Mutations in a nanobody modelled against a Xanthomonas HAD family hydrolase

The surface covered by the binder in this study is a patch of a HAD family hydrolase from Xanthomonas, where helices lie beside a loop and a short stretch of strand. The binder is a nanobody (VHH) of 116 residues, with three variable loops, CDR1, CDR2 and CDR3, carried on a framework. All structures and binding outcomes described here come from computed models of the complex, and none is measured.

Target sequence: MPDRVGIIGLMDYLAAQRMPRAVATSTQRPLALRKLEAADLLWRFDAVCTASDVVHPKPAPDIYLLAARTLAVDPAHCLVLEDSPTGVRAALAAGMTPIQIPDLLEPDATVRALGHRILPSLVDAQRLLEARLSG

Starting nanobody sequence: EVQLQASGGGLVQAGGSLRLSCAASRSGIKKNEKGWYRQAPGKQRELVASIFDDDDTIYPDSVKGRFAISRDNAENTVYLQMNSLKPEDTAVYYCNTWDDRGRLFWGQGTQVTVSS

Folding the sequences together gives this model.
């Protein structure tokens, strides 16, 4: 999680585009804040939403809907970067657009049938965003 | 809405000490982190000290043993005691906190300049 290739470059790009950024994590708030701080990521986000802040965990959409509400943005205009099928399902249930960056397990046929975009790295996600936003 | 006011910066000789304070306009009563960060010209902002709701603290190796973060909940104030200051500690220092909904708030920076 912390040293995922491309995370710093992506965060710098999003900040330059003035895009709101939030964390939506299944980790409880005390640990989530410590992990983000240790990775030098905490200050880069506008909001942090954690398992402590919602009743229903992923794949329920609650945490992503909370993040959108906290950022004052429309869920339909939100991009979600997720490594897990559970998180992808939560993003879809929230009406958002997930991009999956698999970590340990390759998506199986059931996950691929969800129809979302799957990219191998955050560098590839950044390239996609650059192409979309520059046009 | 929370407003944070950082103060206490200034010019100091190497080896000296400064105490920064960061006063919040409203009480922070949720389980959140409070922290001090710094940014030198041409560099990215970096963590200097964090304190959590259970008084656990985090310091990077560059300041560990020299800096101490503390808080006064009655005054809604967070402090940074900086001892044994070095020229490389020269930067603008910022404080932050988070509200109950997870929004991030930053204070205005205070300049610390350490002369050799």
């Amino acid at each position: 999680m912390p040293d995922r290739v491309g995370i710093i470059g992506l965060m710098d790009y999003l900040a330059a585009q003035r895009m709101p950024r939030a964390v939506a994590t299944s980790t409880q708030r005390p640990l989530a804040l410590r992990k983000l701080e240790a990775a030098d990521l905490l200050w880069r986000f506008d909001a942090v939403c954690t398992a402590s802040d919602v009743v229903h965990p992923k794949p329920a959409p609650d945490i992503y809907l909370l993040a959108a509400r906290t950022l004052a943005v429309d869920p339909a205009h939100c991009l979600v970067l997720e490594d897990s099928p559970t998180g992808v399902r939560a993003a879809l249930a929230a009406g958002m657009t997930p991009i999956q960056i698999p970590d340990l397990l390759e998506p199986d046929a059931t996950v691929r049938a969800l129809g979302h975009r799957i990219l191998p790295s955050l560098v590839d996600a950044q390239r996609l965003l650059e192409a979309r936003l520059s046009g | 809405e929370v407003q944070l006011q950082a103060s206490g910066g200034g010019l100091v000789q190497a080896g000296g000490s400064l105490r920064l304070s960061c006063a919040a306009s409203r009480s922070g009563i949720k389980k959140n982190e409070k922290g001090w960060y710094r940014q030198a010209p041409g560099k990215q902002r970096e963590l200097v000290a964090s304190i959590f709701d259970d008084d656990d603290t985090i310091y990077p190796d560059s300041v560990k043993g020299r800096f101490a973060i503390s808080r006064d909940n009655a005054e809604n104030t967070v402090y940074l005691q900086m001892n044994s200051l070095k020229p490389e500690d020269t930067a603008v220092y910022y404080c932050n906190t988070w509200d109950d909904r997870g929004r991030l708030f930053w204070g205005q920076g205070t300049q610390v300049t350490v002369s050799s």

Residues are numbered sequentially along each chain, without an antibody numbering scheme. Each mutant is made from the best design so far, called the reference, and is compared with it. The first reference is the starting nanobody, which has no reliable modelled position on the target.

1. Once Asn32→Asp, Asp54→Val, Arg101→Lys and Arg103→Thr are introduced, the predicted interaction with the target weakens. The mutations span all three loops, adding an acid to CDR1, removing one from CDR2 and reducing the positive charge of CDR3. Neither the reference nor the mutant docks convincingly, so no contact can account for the difference. The mutations are dropped.

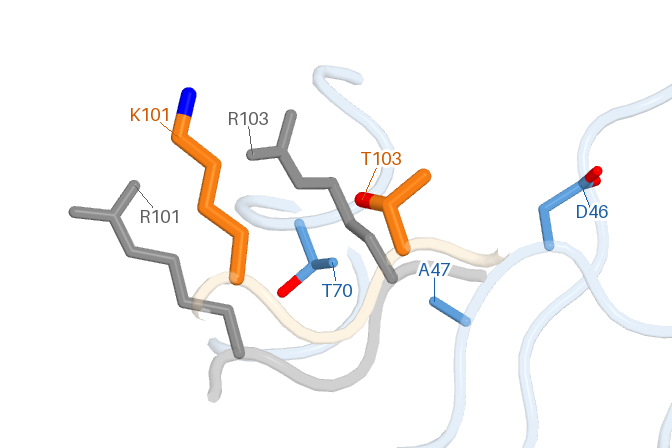
Arg103→Thr and Arg101→Lys near target Asp46, Ala47 and Thr70, with old side chains in gray, new ones in orange and target residues in blue. The close-ups each come from a single predicted structure, whose polar contacts are dashed; a bond that most other predictions lack is treated as absent in the text.

2. Carrying Lys31→Ser in CDR1, Ser50→Asp in CDR2 and Gly102→Leu in CDR3, the binder is expected to bind the target less readily. The set makes the nanobody more acidic and puts a bulky side chain where glycine allows the backbone unusual freedom. Its placement remains uncertain, which leaves the cause open, and the starting design stays the reference.

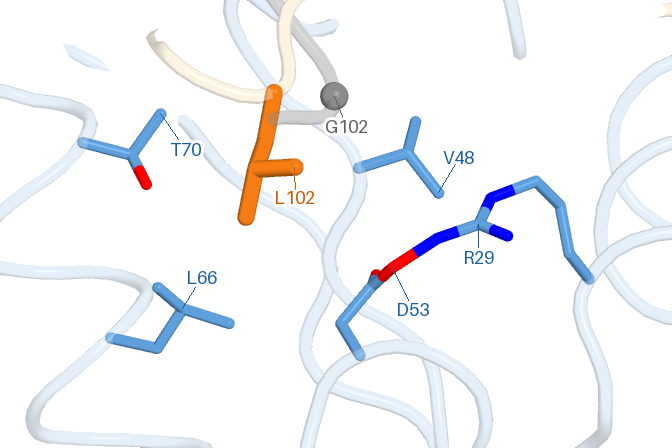
Gly102→Leu with target Arg29, Val48, Asp53, Leu66 and Thr70.

3. For the mutant combining Asp56→Tyr, Arg103→Lys and Leu104→Tyr, predicted affinity decreases. Aromatic rings replace an acid in CDR2 and an aliphatic side chain in CDR3, while position 103 stays positive. Tyrosine is common in antibody binding sites, but these additions produce no settled complex whose contacts could be read. None of the mutations is kept.

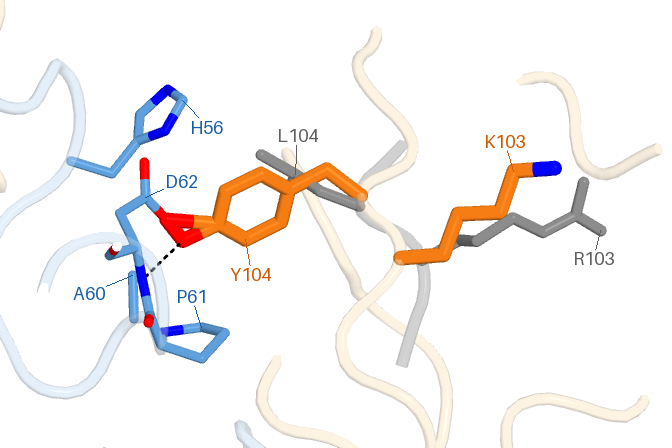
Leu104→Tyr and Arg103→Lys, with the earlier binder superposed on the mutant's pose, near target His56, Ala60, Pro61 and Asp62.

4. Phe52→Trp renders the binder less potent at binding the target in the prediction. As a lone mutation, it shows that a larger ring at this CDR2 position is unhelpful in the starting background. The models do not show why, since the binding mode is ill defined with either residue. Phe52 is retained.

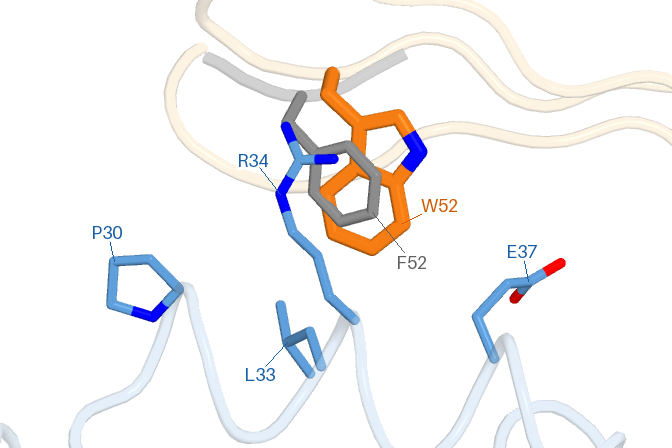
Phe52→Trp with target Pro30, Leu33, Arg34 and Glu37.

5. Once Ile58→Arg is introduced in CDR2, the computed interaction strengthens. The nanobody now takes up a well-defined position, with the new arginine lying against Arg34 on a target helix. This brings like charges together, so the contact alone does not readily explain the gain. Arginines can, however, stack their flat guanidinium groups, and the binder's Asp54 and Asp56, which form salt bridges with the same target arginine, may offset the repulsion. This mutant becomes the reference.

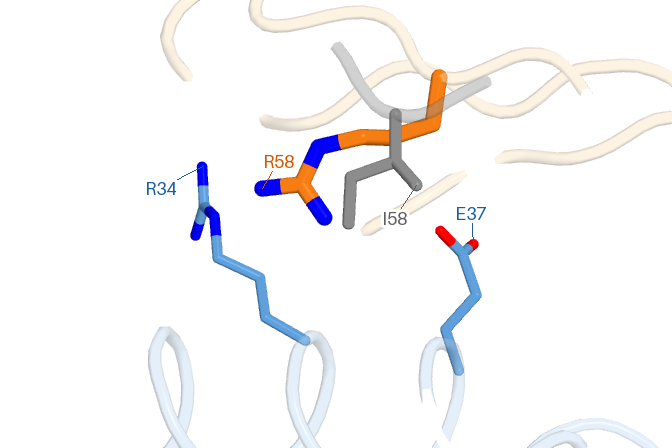
Ile58→Arg with target Arg34 and Glu37.

6. With Asp54→Tyr, Arg101→His and Arg103→Thr, the binder is predicted to bind far less readily. In the reference, Asp54 pairs with target Arg34, and the CDR3 residues Arg101 and Arg103 rest against target Thr70. The mutant no longer holds a defined position. Tyrosine cannot supply the negative charge, and histidine and threonine lack the reach of arginine, so both loops plausibly lose their hold, although their shares cannot be separated. Mutant 5 remains the reference.

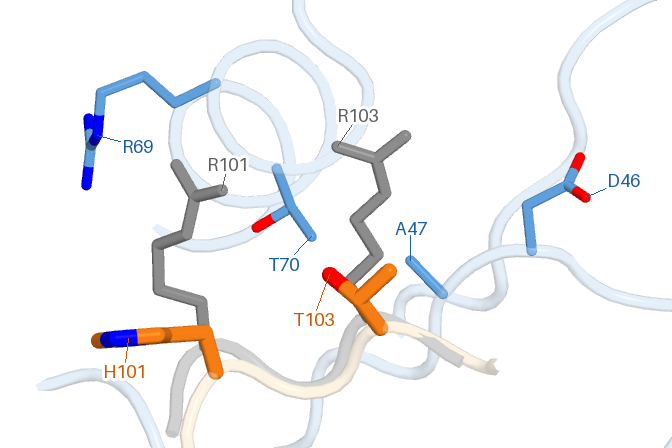
Arg101→His and Arg103→Thr with target Asp46, Ala47, Arg69 and Thr70.

7. The modelled affinity of the Gly102→Leu, Arg103→Tyr, Leu104→Trp mutant falls sharply. This stretch of CDR3 normally runs along the target's loop and strand. Gly102 makes a main-chain hydrogen bond with target Val48, and Leu104 does so with target Asp46 while packing against that residue and Trp43. Arg103 touches target Thr70. After mutation, the model cannot place the binder reliably. Backbone pairing requires a close approach, which a run of bulky side chains may prevent. The set is discarded.

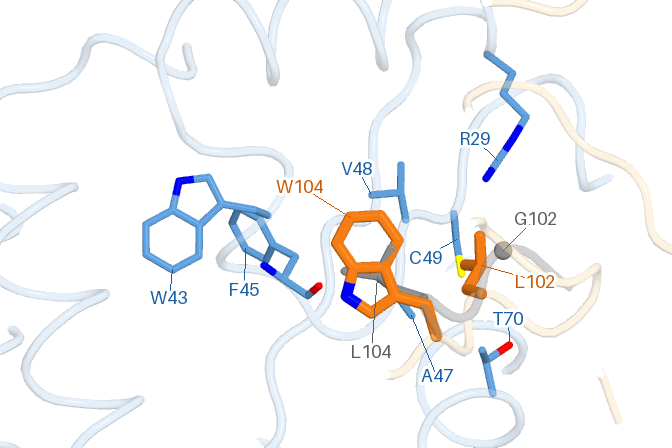
Leu104→Trp and Gly102→Leu, superposed on the reference pose, with target Arg29, Trp43, Phe45, Ala47, Val48, Cys49 and Thr70.

8. Together, Asn32→Leu, Phe52→Arg and Asp56→Tyr render the binder much less potent in the prediction. In the reference, Asn32 hydrogen-bonds to target Arg29, Phe52 lies against target Arg34 and Glu37, and Asp56 forms a salt bridge with Arg34. The mutant has no dependable binding mode. Removing an acid and adding another arginine beside target Arg34 probably upsets the local charge balance, though no single mutation can be blamed. The reference is unchanged.

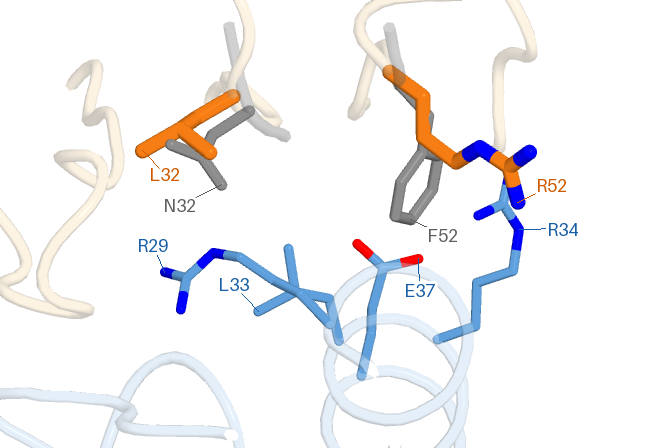
Phe52→Arg and Asn32→Leu, superposed on the reference pose, with target Arg29, Leu33, Arg34 and Glu37.

9. Once Asn32→Tyr, Phe52→Tyr and Leu104→Asn are introduced, the predicted interaction strengthens. Tyr52 keeps the ring's contacts with target Arg34 and Glu37, extends them to target Leu33, and adds a hydrogen bond to Glu37, a natural partner for its hydroxyl. Asn104 gives up leucine's contact with target Trp43, but preserves the packing and main-chain bond with Asp46 and gains a hydrogen bond to the backbone of target Phe45. Tyr32 loses the bond to target Arg29 and finds no lasting replacement. The new polar contacts are a plausible source of the gain, though neither is tested alone. All three mutations pass into the new reference.

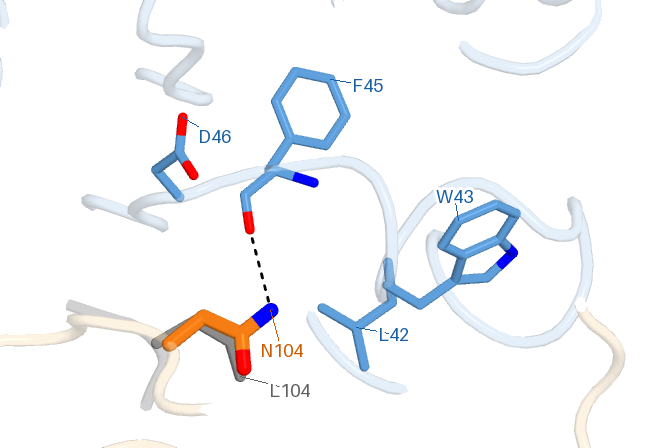
Leu104→Asn with target Leu42, Trp43, Phe45 and Asp46.

10. Bearing Tyr52→Pro, Asp54→Leu, Asp56→Gln and Gly102→Leu, the binder is expected to bind far less readily. The mutations remove the ring that bonds to target Glu37, the acids that pair with target Arg34, and the glycine whose backbone meets target Val48. Glutamine is polar but uncharged, and proline may also distort CDR2. With so much altered, the loss of a defined complex cannot be traced to one site. Mutant 9 stays the reference.

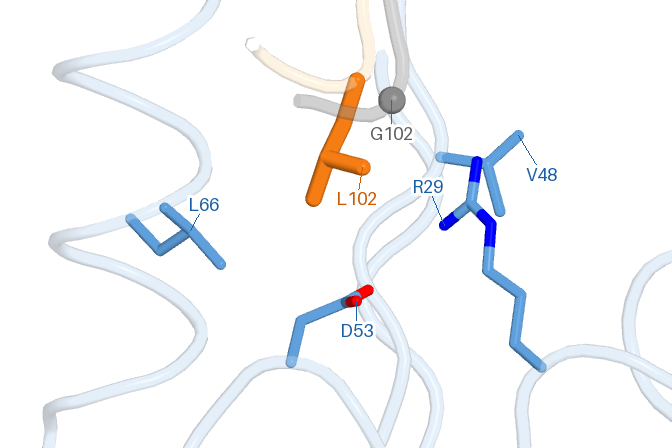
Gly102→Leu with target Arg29, Val48, Asp53 and Leu66.

11. For the mutant with Lys30→Arg, Tyr32→Val, Glu33→Tyr and Asp99→Thr, computed affinity increases. The clearest change is in CDR1, where the binder's Glu33 sits close to the like-charged target Glu37. Tyr33 instead hydrogen-bonds to that glutamate and packs against it and target Leu42. Turning a repulsion into a bond is the likeliest explanation, although the mutation is not isolated. Val32 only grazes target Arg29 and Leu33, Thr99 brushes Arg29, and position 30 makes no persistent contact with either side chain. In CDR3, Trp98 picks up packing against target Asp46 as Asn104 loses it. This mutant becomes the reference.

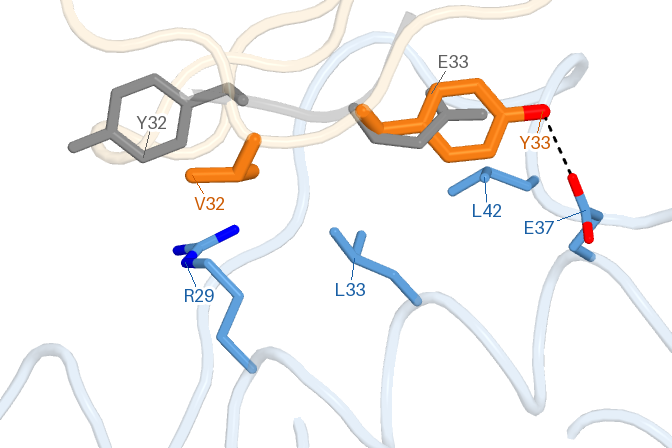
Glu33→Tyr and Tyr32→Val with target Arg29, Leu33, Glu37 and Leu42.

12. Tyr33→Leu, Asp54→Val and Arg103→Trp render the binder much less potent, according to the model. The new leucine touches target Leu33 but loses tyrosine's contacts with Glu37 and Leu42. Val54 has no steady partner in place of the salt bridge to target Arg34, while Trp103 still rests on target Thr70. Unmutated residues also shift: Tyr52 loses its bond to Glu37 and its packing on Arg34, and Asn104 loses its bond to target Phe45. New contacts appear, with Tyr52 against target Pro30, Ser50 hydrogen-bonded to Arg34, and a backbone hydrogen bond linking Asp56 and Arg34. These apparently cannot make up for the polar contacts lost, and the mutations are dropped.

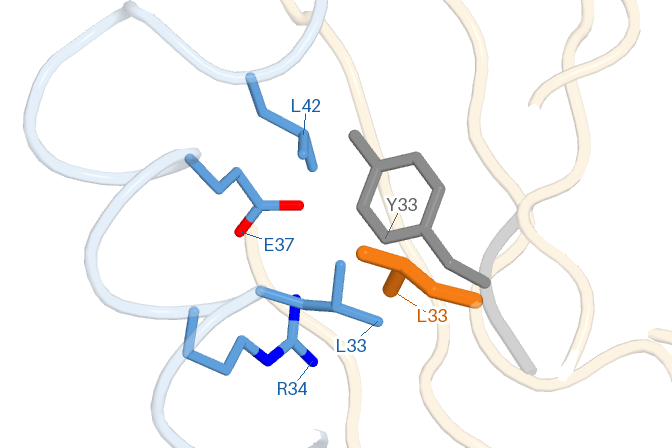
Tyr33→Leu with target Leu33, Arg34, Glu37 and Leu42.

13. Once Asp100→Asn is introduced, the predicted interaction persists essentially unaltered. Either residue at this CDR3 position makes only glancing contact with target Arg29 and Asp53. Removing the charge while keeping the shape probably matters little at such a peripheral site, where both a positive and a negative group lie nearby. The reference keeps Asp100.

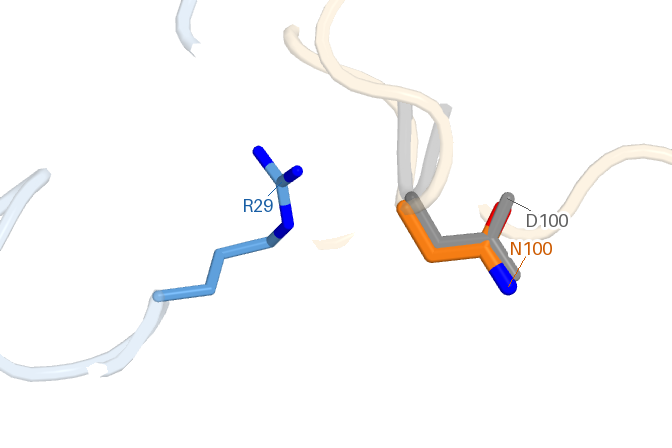
Asp100→Asn with target Arg29.

14. With Val32→Leu, Tyr52→Phe, Asp56→Arg and Asn104→Asp, the binder is predicted to bind far less readily. Phe52 lacks the hydroxyl that bonds to target Glu37, and Arg56 puts a positive charge where an acid pairs with target Arg34. Asp104 cannot donate a side-chain hydrogen bond, as asparagine may do to the backbone of target Phe45. Leu32 enlarges a residue that hardly reaches the target. The binder's position becomes uncertain, and the charge reversal is a reasonable but unproven suspect. Mutant 11 remains the reference.

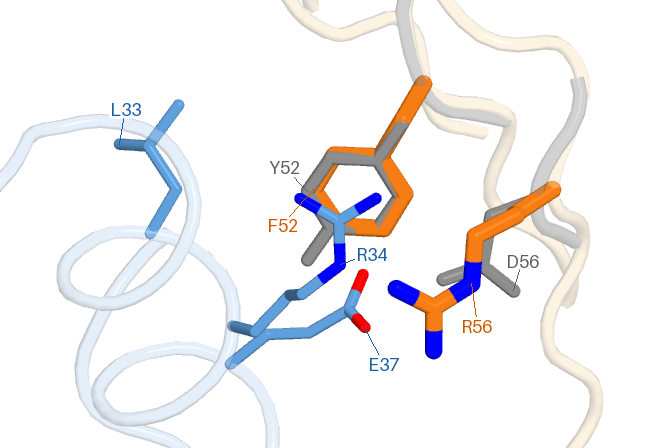
Tyr52→Phe and Asp56→Arg, superposed on the reference pose, with target Leu33, Arg34 and Glu37.

15. The predicted affinity of the Lys34→Met mutant is about the same as that of the reference. Neither side chain at this CDR1 position engages the target consistently. A hydrogen bond between the binder's framework Gln44 and target Asp12 disappears without evident cost, which suggests that it contributes little. The mutation is not carried forward.

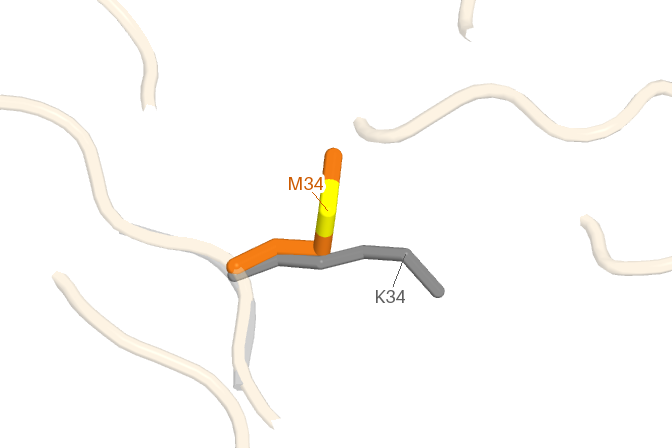
Lys34→Met, with no target residue close enough to be drawn.

The best design overall is mutant 11, which has a confidently modelled interface and is predicted to bind far better than the starting nanobody. It differs from the start by Lys30→Arg, Asn32→Val, Glu33→Tyr, Phe52→Tyr, Ile58→Arg, Asp99→Thr and Leu104→Asn.

Final nanobody sequence: EVQLQASGGGLVQAGGSLRLSCAASRSGIRKVYKGWYRQAPGKQRELVASIYDDDDTRYPDSVKGRFAISRDNAENTVYLQMNSLKPEDTAVYYCNTWTDRGRNFWGQGTQVTVSS

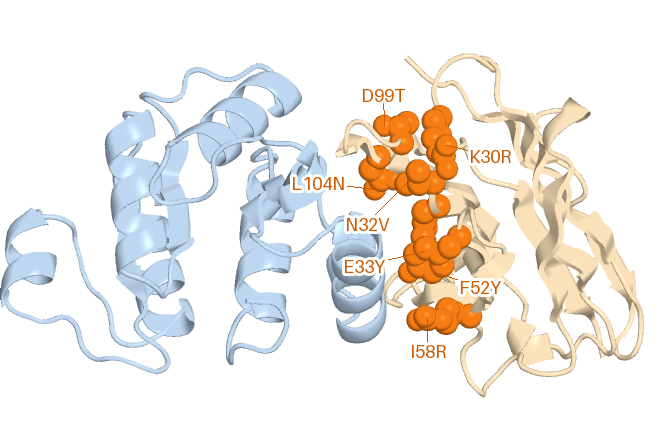
The whole final complex, with the target in pale blue, the binder in pale orange and the side chains that differ from the start as orange spheres.

On the helical part of this target, the predictions favor a binder that satisfies Arg34 and Glu37 together. Target Arg34 is met by acids at binder positions 54 and 56, alongside Arg58, the only mutation shown to help on its own. Target Glu37 is met by hydroxyl groups from Tyr33, Ser50 and Tyr52, and the tyrosine rings also cover target Leu42 and Leu33.

Along the target's loop and strand, the favored design packs Trp98 against Leu42 and the stretch from Phe45 to Val48. It keeps Gly102 for main-chain pairing with target Val48, an amide at 104 to bond with the backbone of target Phe45, and Arg103 against target Thr70. Framework residues complete the interface, with Tyr37, Arg45 and Trp106 on target Trp43 and Leu47 on target Glu37.

The predictions argue against an acid at binder position 33, against losing the negative charge at 54 or 56, and against leucine at 102, although each of these rests on mutants with several changes. Simply enlarging the ring at 52 is also disfavored in the starting background, whereas the changes tried at binder positions 34 and 100 make little predicted difference.